# Mutating a minibinder against a PaaI family thioesterase

The surface this binder covers has two parts: a patch of exposed β-strands, and the thioesterase's N-terminal segment, which runs alongside as loops and a short helical turn. The target is a PaaI family thioesterase from Actinomycetes, possibly one domain of the full protein. The 93-residue minibinder meets it mainly with its first helix and first strand.

Target sequence: MTNEPAHAFPLADFLEMVTGVTGPGVAMARLNAGPKHLNPHGTVHGAVLFAMADTAMGAATMNVLESKQLCASIDVQLRFCKPAFGGELVATTTVVQQGKRVIQLQGDIRDSGGSLIALASGSFAVIDRTREG

Starting binder: DDDDEDDALEELLQRVKGLAFAIAENFVDPGEEAEASFDLLRGESGYQAIVRVRREPLDRPNTFELTATITVRNLRTGRSMTETPSTIVTREQ

Modelled complex:
């Protein structure tokens, strides 16, 4: 069975980010941060952390939807807790409430030592494809 | 050419390996296994990774062998690469 890629896109390739579902309504996104991931001050760019959280939330959301459904982000918010300077980063996101039209998620991003780099929250819209041909 | 495609497969496989071990360590119960499928993109080419992970307790406390079988496949050409890496981890409290 071939699924449409929900989290395979050119930005993920550029970031060298891999995302996958790890349990019911739970997904992870992981990358190894190097020079191309840094802002001018030498810390991991907030946009990189956002991409990790957004992508993992999308994956977790698709995991709880039916095969004919799609999702789109409504919002994703990060609270940055500690700067990261490189190395392994893992975002873990979880569906915490599943409505008919909106999915609510929480997550965090941690470094290899387990330090909390950012907190994440978000909501995703459910889109039915029942009118498709 | 074939050498560039093998480099791409290996690079993607190494990216997946990190996630596979994270899954095995954090989301697979001791003595159990799991399977997952990931879609990947590199350049303009699409790939699929199929990962089977296992977490086996060892005779030492909080010590596990993590094993993964990882296959990455180019969806257009069917060319693939498979590795079966393993590692031993100890969880400290």
């Amino acid at each position: 069975m071939t699924n449409e890629p929900a989290h395979a896109f050119p930005l993920a390739d550029f970031l060298e980010m891999v995302t996958g579902v790890t349990g019911p309504g739970v997904a992870m996104a992981r990358l190894n941060a190097g020079p191309k991931h840094l802002n001018p001050h030498g810390t991991v760019h907030g946009a990189v952390l956002f991409a990790m959280a957004d992508t993992a939330m999308g994956a977790a959301t698709m995991n709880v939807l039916e095969s004919k459904q799609l999702c789109a982000s409504i919002d994703v918010q990060l609270r940055f807790c500690k700067p990261a300077f490189g190395g392994e980063l893992v975002a873990t996101t979880t569906v915490v409430q599943q409505g008919k039209r909106v999915i609510q998620l929480q997550g965090d991003i941690r470094d290899s030592g387990g330090s909390l780099i950012a907190l994440a929250s978000g909501s995703f819209a459910v889109i039915d494809r029942t009118r498709e041909g | 050419d074939d050498d560039d495609e093998d480099d791409a497969l290996e690079e993607l496989l190494q990216r997946v390996k990190g996630l596979a071990f994270a899954i095995a360590e954090n989301f697979v119960d001791p003595g159990e296994e799991a399977e997952a499928s990931f879609d990947l993109l590199r350049g303009e080419s699409g790939y699929q990774a199929i990962v089977r992970v296992r977490r086996e307790p060892l005779d030492r406390p909080n010590t596990f062998e993590l094993t993964a079988t990882i296959t990455v496949r180019n969806l257009r050409t069917g060319r693939s690469m498979t590795e079966t890496p393993s590692t031993i981890v100890t969880r400290e409290q």

All structures and affinity calls here are computed, and none has been checked by experiment. Each mutant is built on and compared with the template, the best design so far. Mutated positions always belong to the binder.

## F to Y at position 27, F to Q at 38, D to Y at 39, L to F at 41

Helix residue F27 rests on target T22, V26 and M28. Along the binder's first strand, F38 covers target T19 and G20, D39 meets P5, and L41 sits against A8, F9 and P10.

Together, the mutations are expected to reduce affinity. The mutant cannot be placed reliably on the target, and no single change can be blamed.

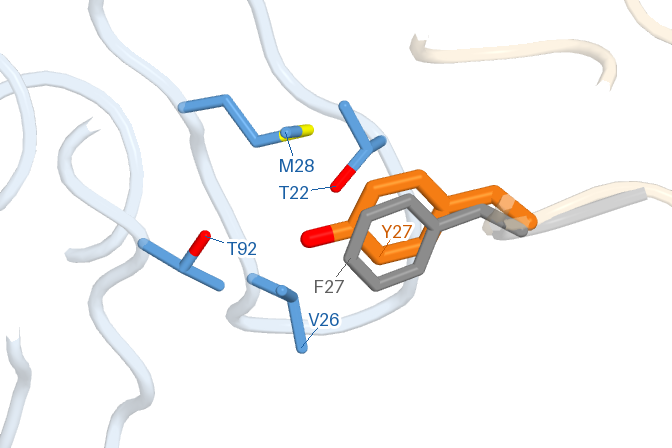
F to Y at position 27, overlaid on the template's pose near target T22, V26 and M28, with old side chains gray, new ones orange and target residues blue throughout. In every panel, a dashed line is a polar contact in that particular model; the description keeps to bonds found in a majority of the models.

## F to L at position 38, E to L at 44

F38 lies over target T19 and G20, while loop residue E44 has no steady partner.

The prediction is reduced affinity. No trustworthy pose emerges, so contacts cannot tell us which leucine is responsible.

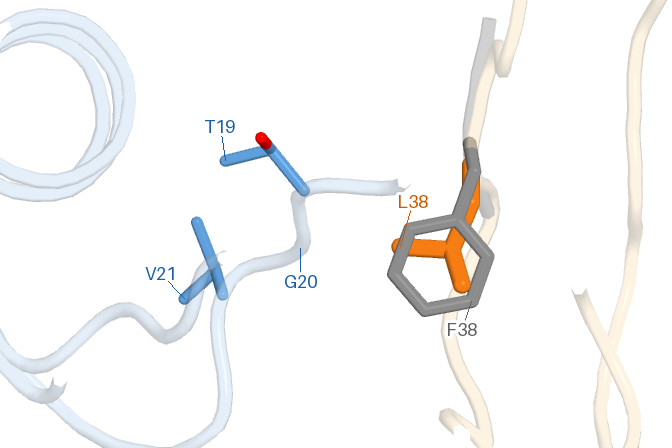
F to L at position 38, overlaid on the template's pose by target T19, G20 and V21.

## I to W at position 23, F to M at 27, L to F at 40 and 41

On the helix, I23 touches target T22 and F27 spans T22, V26 and M28. On the strand, L40 meets target V18 and L41 the A8 to P10 stretch.

This set is expected to reduce affinity, and its binding mode is uncertain. Three positions grow into aromatics, which may crowd the interface.

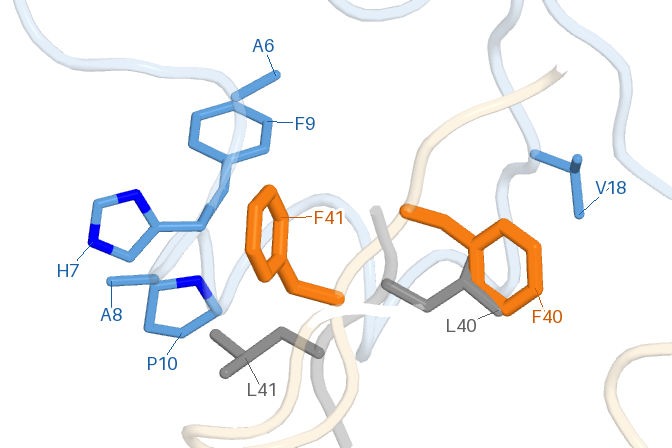
L to F at positions 40 and 41, near target A8, F9, P10 and V18.

## L to F at position 19, D to N at 39

L19, on the helix, contacts target V18, T19, M28 and R30. D39 lies against target P5.

The pair is expected to enhance affinity and becomes the template. F19 covers target V18, T19, G20 and M28, while N39 only grazes A8. Binder A22 gains target M28, though R15 loses V18 and F38 leaves T19 and G20. A flat ring plausibly suits the backbone exposed at a glycine, but removing the charge at 39 may also contribute.

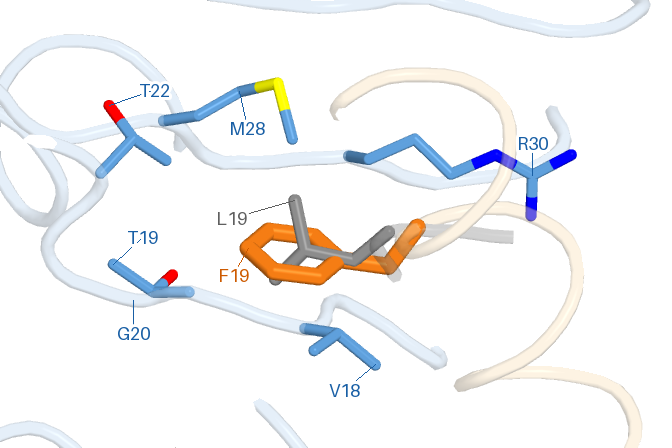
L to F at position 19, over target V18, T19, G20 and M28.

## G to A at position 18

G18 is a helix residue just within reach of target R30 and E88.

Adding a methyl group is expected to reduce affinity. A18 presses against target R30, and binder R15 regains V18, so extra contact is no guarantee of improvement. The helix may need to pass very close to the target here.

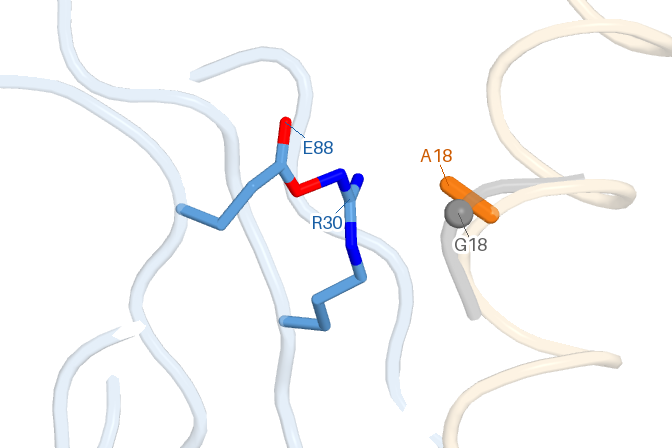
G to A at position 18, beside target R30 and E88.

## L to N at position 41

L41 nestles against target A8, F9 and P10.

Predicted affinity drops sharply, and the model no longer settles on a pose. These target side chains are nonpolar, so an amide would probably give up water without finding good partners.

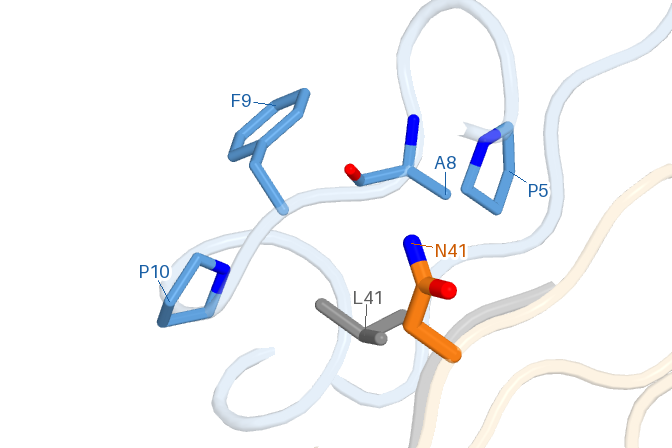
L to N at position 41, overlaid on the template's pose near target A8, F9 and P10.

## F to V at position 38

In the current template, F38 leans on target V18.

Valine is expected to enhance affinity greatly, and it carries forward. V38 touches the same V18, so the contacts do not explain the gain. A compact, β-branched residue favors strand geometry and may seat more easily beside F19.

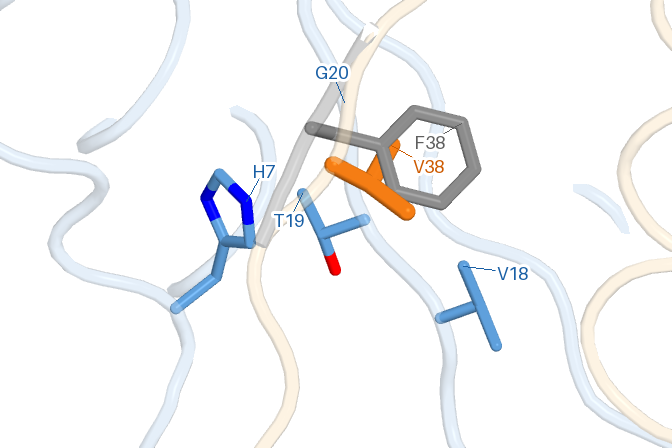
F to V at position 38, near target V18, T19 and G20.

## F to W at position 27, L to W at 41

F27 now contacts target T22, M28 and T92, and L41 still meets A8, F9 and P10.

Expected affinity is reduced. W27 loses target T22, while W41 trades P10 for A12 and hydrogen-bonds to the backbone of H7. Binder R15, F19 and I23 gain contacts, but A22 loses target M28. The bulky rings may disturb the fit more than these additions repay.

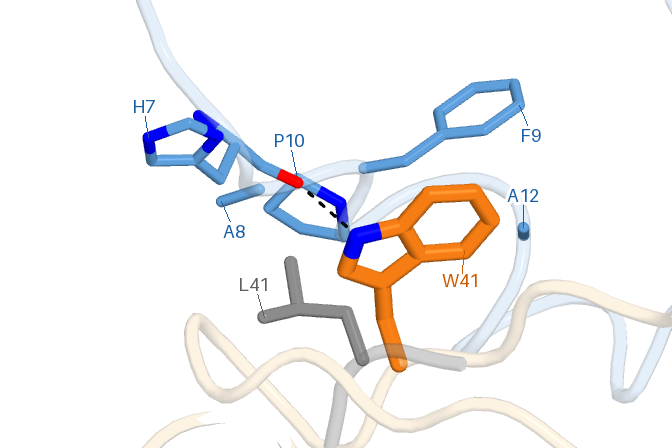
L to W at position 41, among target H7, A8, F9, P10 and A12.

## G to Q at position 18

G18 sits at the fringe of target R30 and E88.

Glutamine is expected to reduce affinity severely. It finds no steady partner, and the binder shifts: A22 leaves target M28, F27 leaves T22, and G43 loses its backbone hydrogen bond to D13. As with alanine, lack of room is a likely cause.

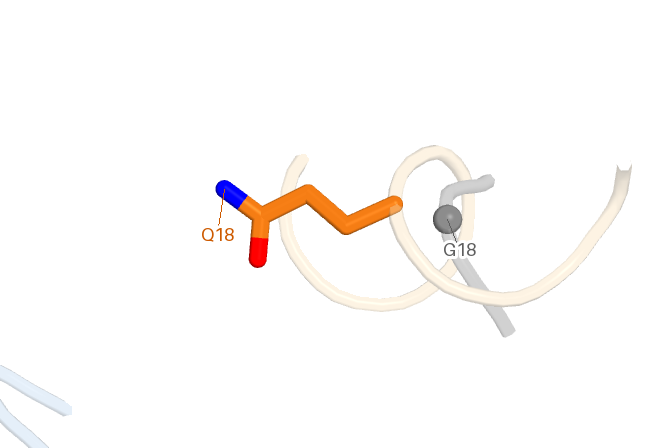
G to Q at position 18, with the old binder overlaid on the new pose and no target residue close enough to draw.

## I to V at position 23, R to K at 42, G to R at 46

I23 only brushes target T22 and M28, and R42 rests against D13. G46, in the binder's second strand, has no lasting contact.

Enhanced affinity is predicted, making this the new template. V23 settles on target M28, K42 forms a salt bridge with D13, and R46 just reaches E4. Snugger packing and positive charge near acidic residues could both help.

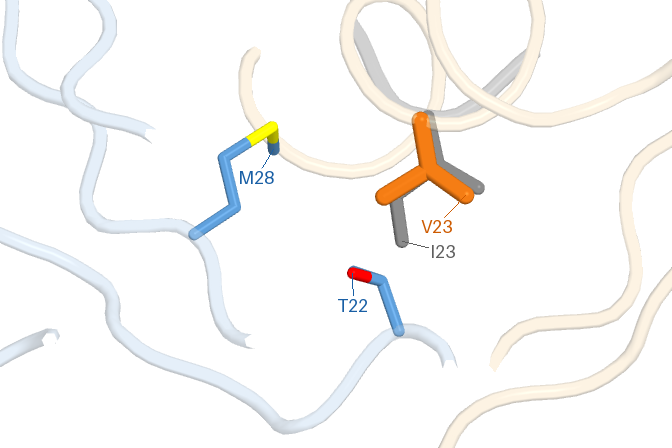
I to V at position 23, next to target T22 and M28.

## F to D at position 19, L to F at 41

F19 covers target V18, T19, G20 and M28, while L41 holds A8, F9 and P10.

A large reduction in affinity is expected, with no dependable pose. Burying a carboxylate on a mostly nonpolar patch is probably costly, though F41 may share the blame.

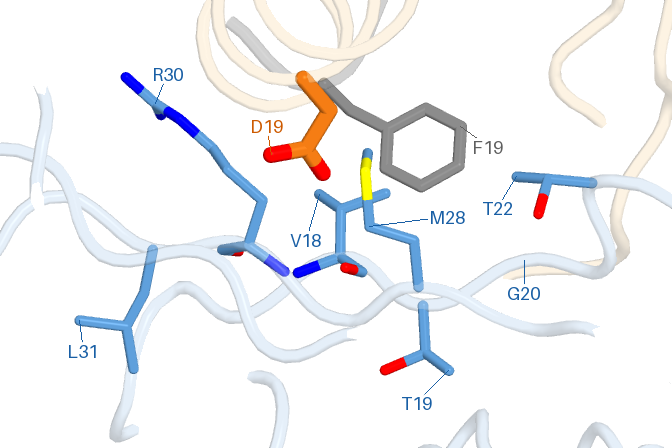
F to D at position 19, overlaid on the template's pose at target V18, T19, G20 and M28.

## S to P at position 37

S37 lies in the binder's first strand, without a steady target contact.

Proline is expected to reduce affinity drastically, and the placement becomes uncertain. Its ring restricts the backbone and removes an amide hydrogen, likely distorting the strand that presents V38, L40 and L41.

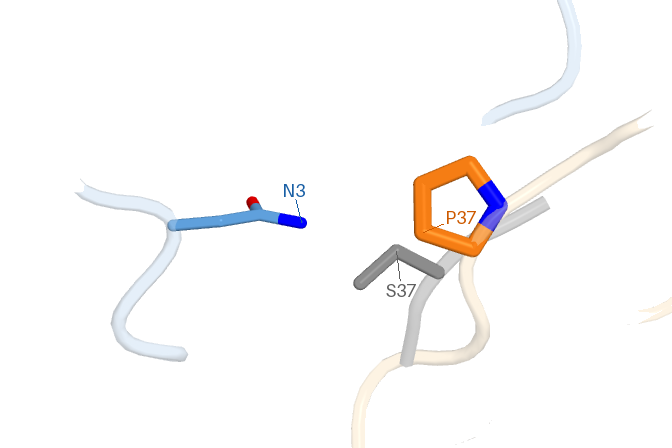
S to P at position 37, near target N3.

## G to D at position 18, F to N at 19

G18 skims target R30 and E88, and its neighbor F19 spans V18 to G20 and M28.

Affinity is expected to fall steeply. The model offers no credible complex, perhaps because the mutant both fills a tight spot and loses a hydrophobic ring.

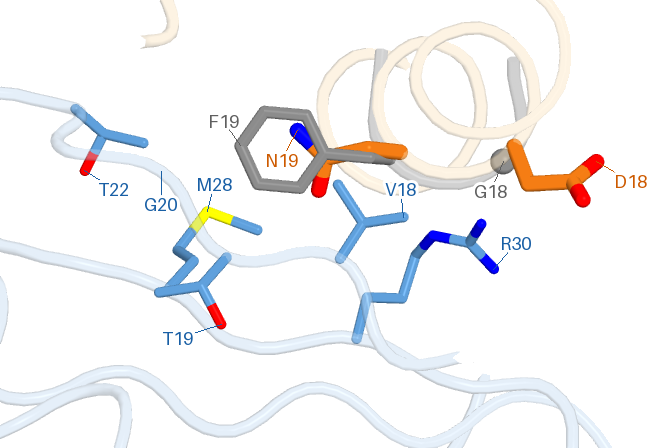
G to D at position 18 and F to N at 19, near target V18, T19, M28 and R30.

## F to H at position 27

F27 reaches target T22, V26, M28 and T92.

Histidine is expected to leave affinity about the same, so the template stays. H27 keeps only target T22, binder A22 and V23 lose M28, and N39 loses P5. Despite its broad footprint, the phenyl ring apparently contributes little.

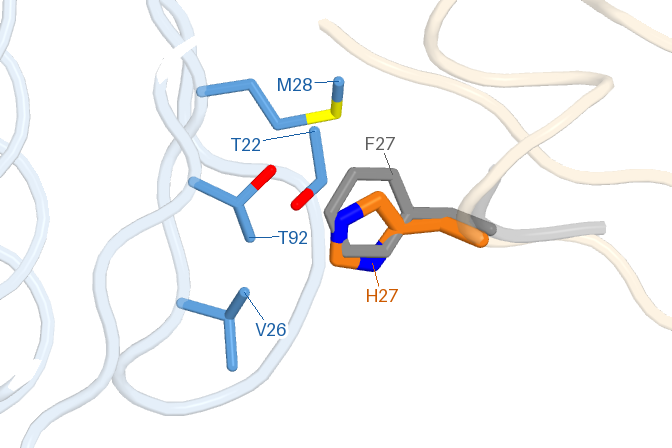
F to H at position 27, by target T22, V26, M28 and T92.

## F to Y at position 19, V to E at 38, R to L at 91

F19 and V38 share target V18, with F19 extending to T19, G20 and M28. Loop residue R91 has no steady partner.

The combination is expected to reduce affinity greatly and lacks a reliable pose. A hydroxyl and a charge both arrive at a hydrophobic contact, and either could be at fault.

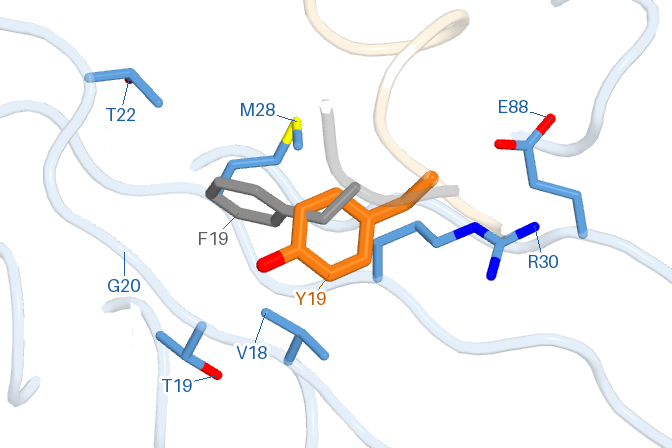
F to Y at position 19, overlaid on the template's pose near target V18, T19, G20 and M28.

## F to W at position 19, K to E at 42, R to Q at 91

F19 sits on target V18 to G20 and M28, K42 pairs with D13, and R91 makes no regular contact.

The forecast is much reduced affinity, with the binding mode unresolved. Glutamate would likely repel target D13, and tryptophan may be too large.

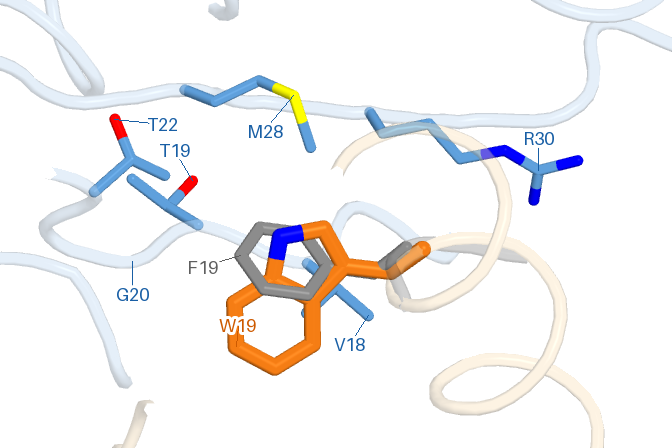
F to W at position 19, overlaid on the template's pose near target V18, G20, M28 and R30.

## D to A at position 3, E to V at 5, A to L at 34, A to V at 36

D3 and E5, early in the helix, have no steady target contacts, nor does strand residue A34. A36 grazes target V21.

These mutations are expected to enhance affinity, and all four enter the template. V36 lies against target G20 and L34 brushes T22, while A3 and V5 stay unengaged. K42 packs less closely on target D13 but keeps its salt bridge. The strand may gain useful hydrophobic cover, and shedding negative charge may help too.

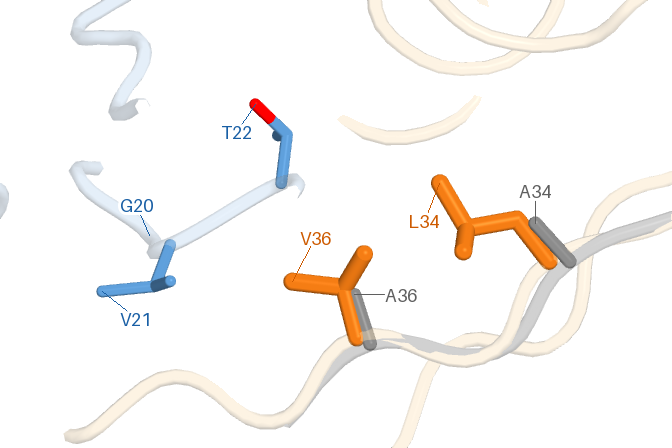
A to L at position 34 and A to V at 36, along target G20, V21 and T22.

## R to Q at position 15, G to E at 18, L to E at 40, K to E at 42

R15 and K42 both form salt bridges with target D13, and R15 also touches E16 and V18. G18 borders target R30 and E88, and L40 meets V18.

Expected affinity plunges, and no convincing pose remains. Removing both of D13's partners while adding three acids probably turns attraction into repulsion.

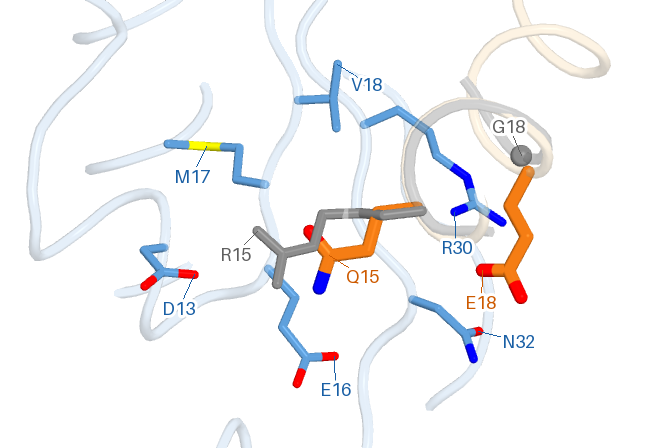
R to Q at position 15 and G to E at 18, overlaid on the template's pose near target D13, E16, V18 and R30.

## D to A at position 4, E to A at 11, F to A at 27, D to E at 29

Helix residue D4 and loop residue D29 lack steady contacts. E11 sits near the like charges of target D13 and E16, and F27 covers T22, V26, M28 and T92.

Little change in affinity is expected, and the template is kept. A11 removes the like-charge pairing, and A4 and E29 find no partners. A27 retains only target T22, which binder L34 now also packs against, while A22 and V23 lose M28. Gains and losses may cancel, but the result agrees with histidine in suggesting that F27 is dispensable.

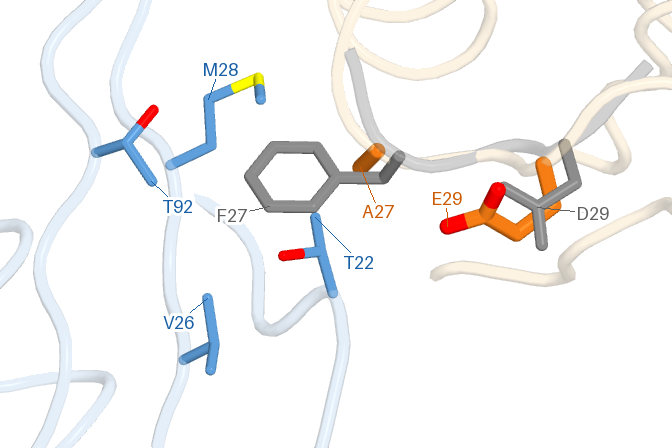
F to A at position 27 and D to E at 29, with target T22, V26, M28 and T92.

## What this target wants

The best design is the mutant that introduces A3, V5, L34 and V36, inheriting F19, V23, V38, N39, K42 and R46. Its modelled interface is confident, and its expected affinity is far above the starting binder's.

Final binder: DDADVDDALEELLQRVKGFAFAVAENFVDPGEELEVSVNLLKGESRYQAIVRVRREPLDRPNTFELTATITVRNLRTGRSMTETPSTIVTREQ

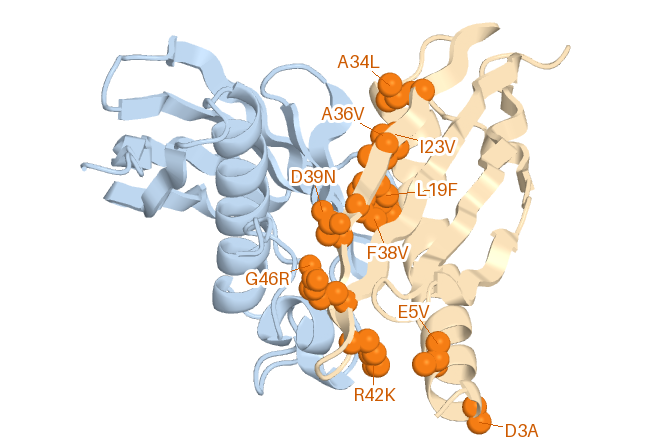
The final complex, with the target pale blue, the binder pale orange and side chains that differ from the start as orange spheres.

The predictions favor a hydrophobic center on target V18, T19, G20 and M28. The binder supplies phenylalanine at 19, leucine at 40, and compact side chains at 22, 23, 36 and 38, with V38 the clearest single gain. Leucine at 41 suits target F9 and P10. Around this center, positive residues are favored: R15 and K42 pair with target D13, and R46 with E4. Position 27 appears to tolerate smaller residues.

The predictions argue against a side chain at 18, proline at 37 and a polar residue like asparagine at 41. Evidence from combined mutations also discourages replacing F19, larger aromatics at 41, and acids facing target V18 or D13.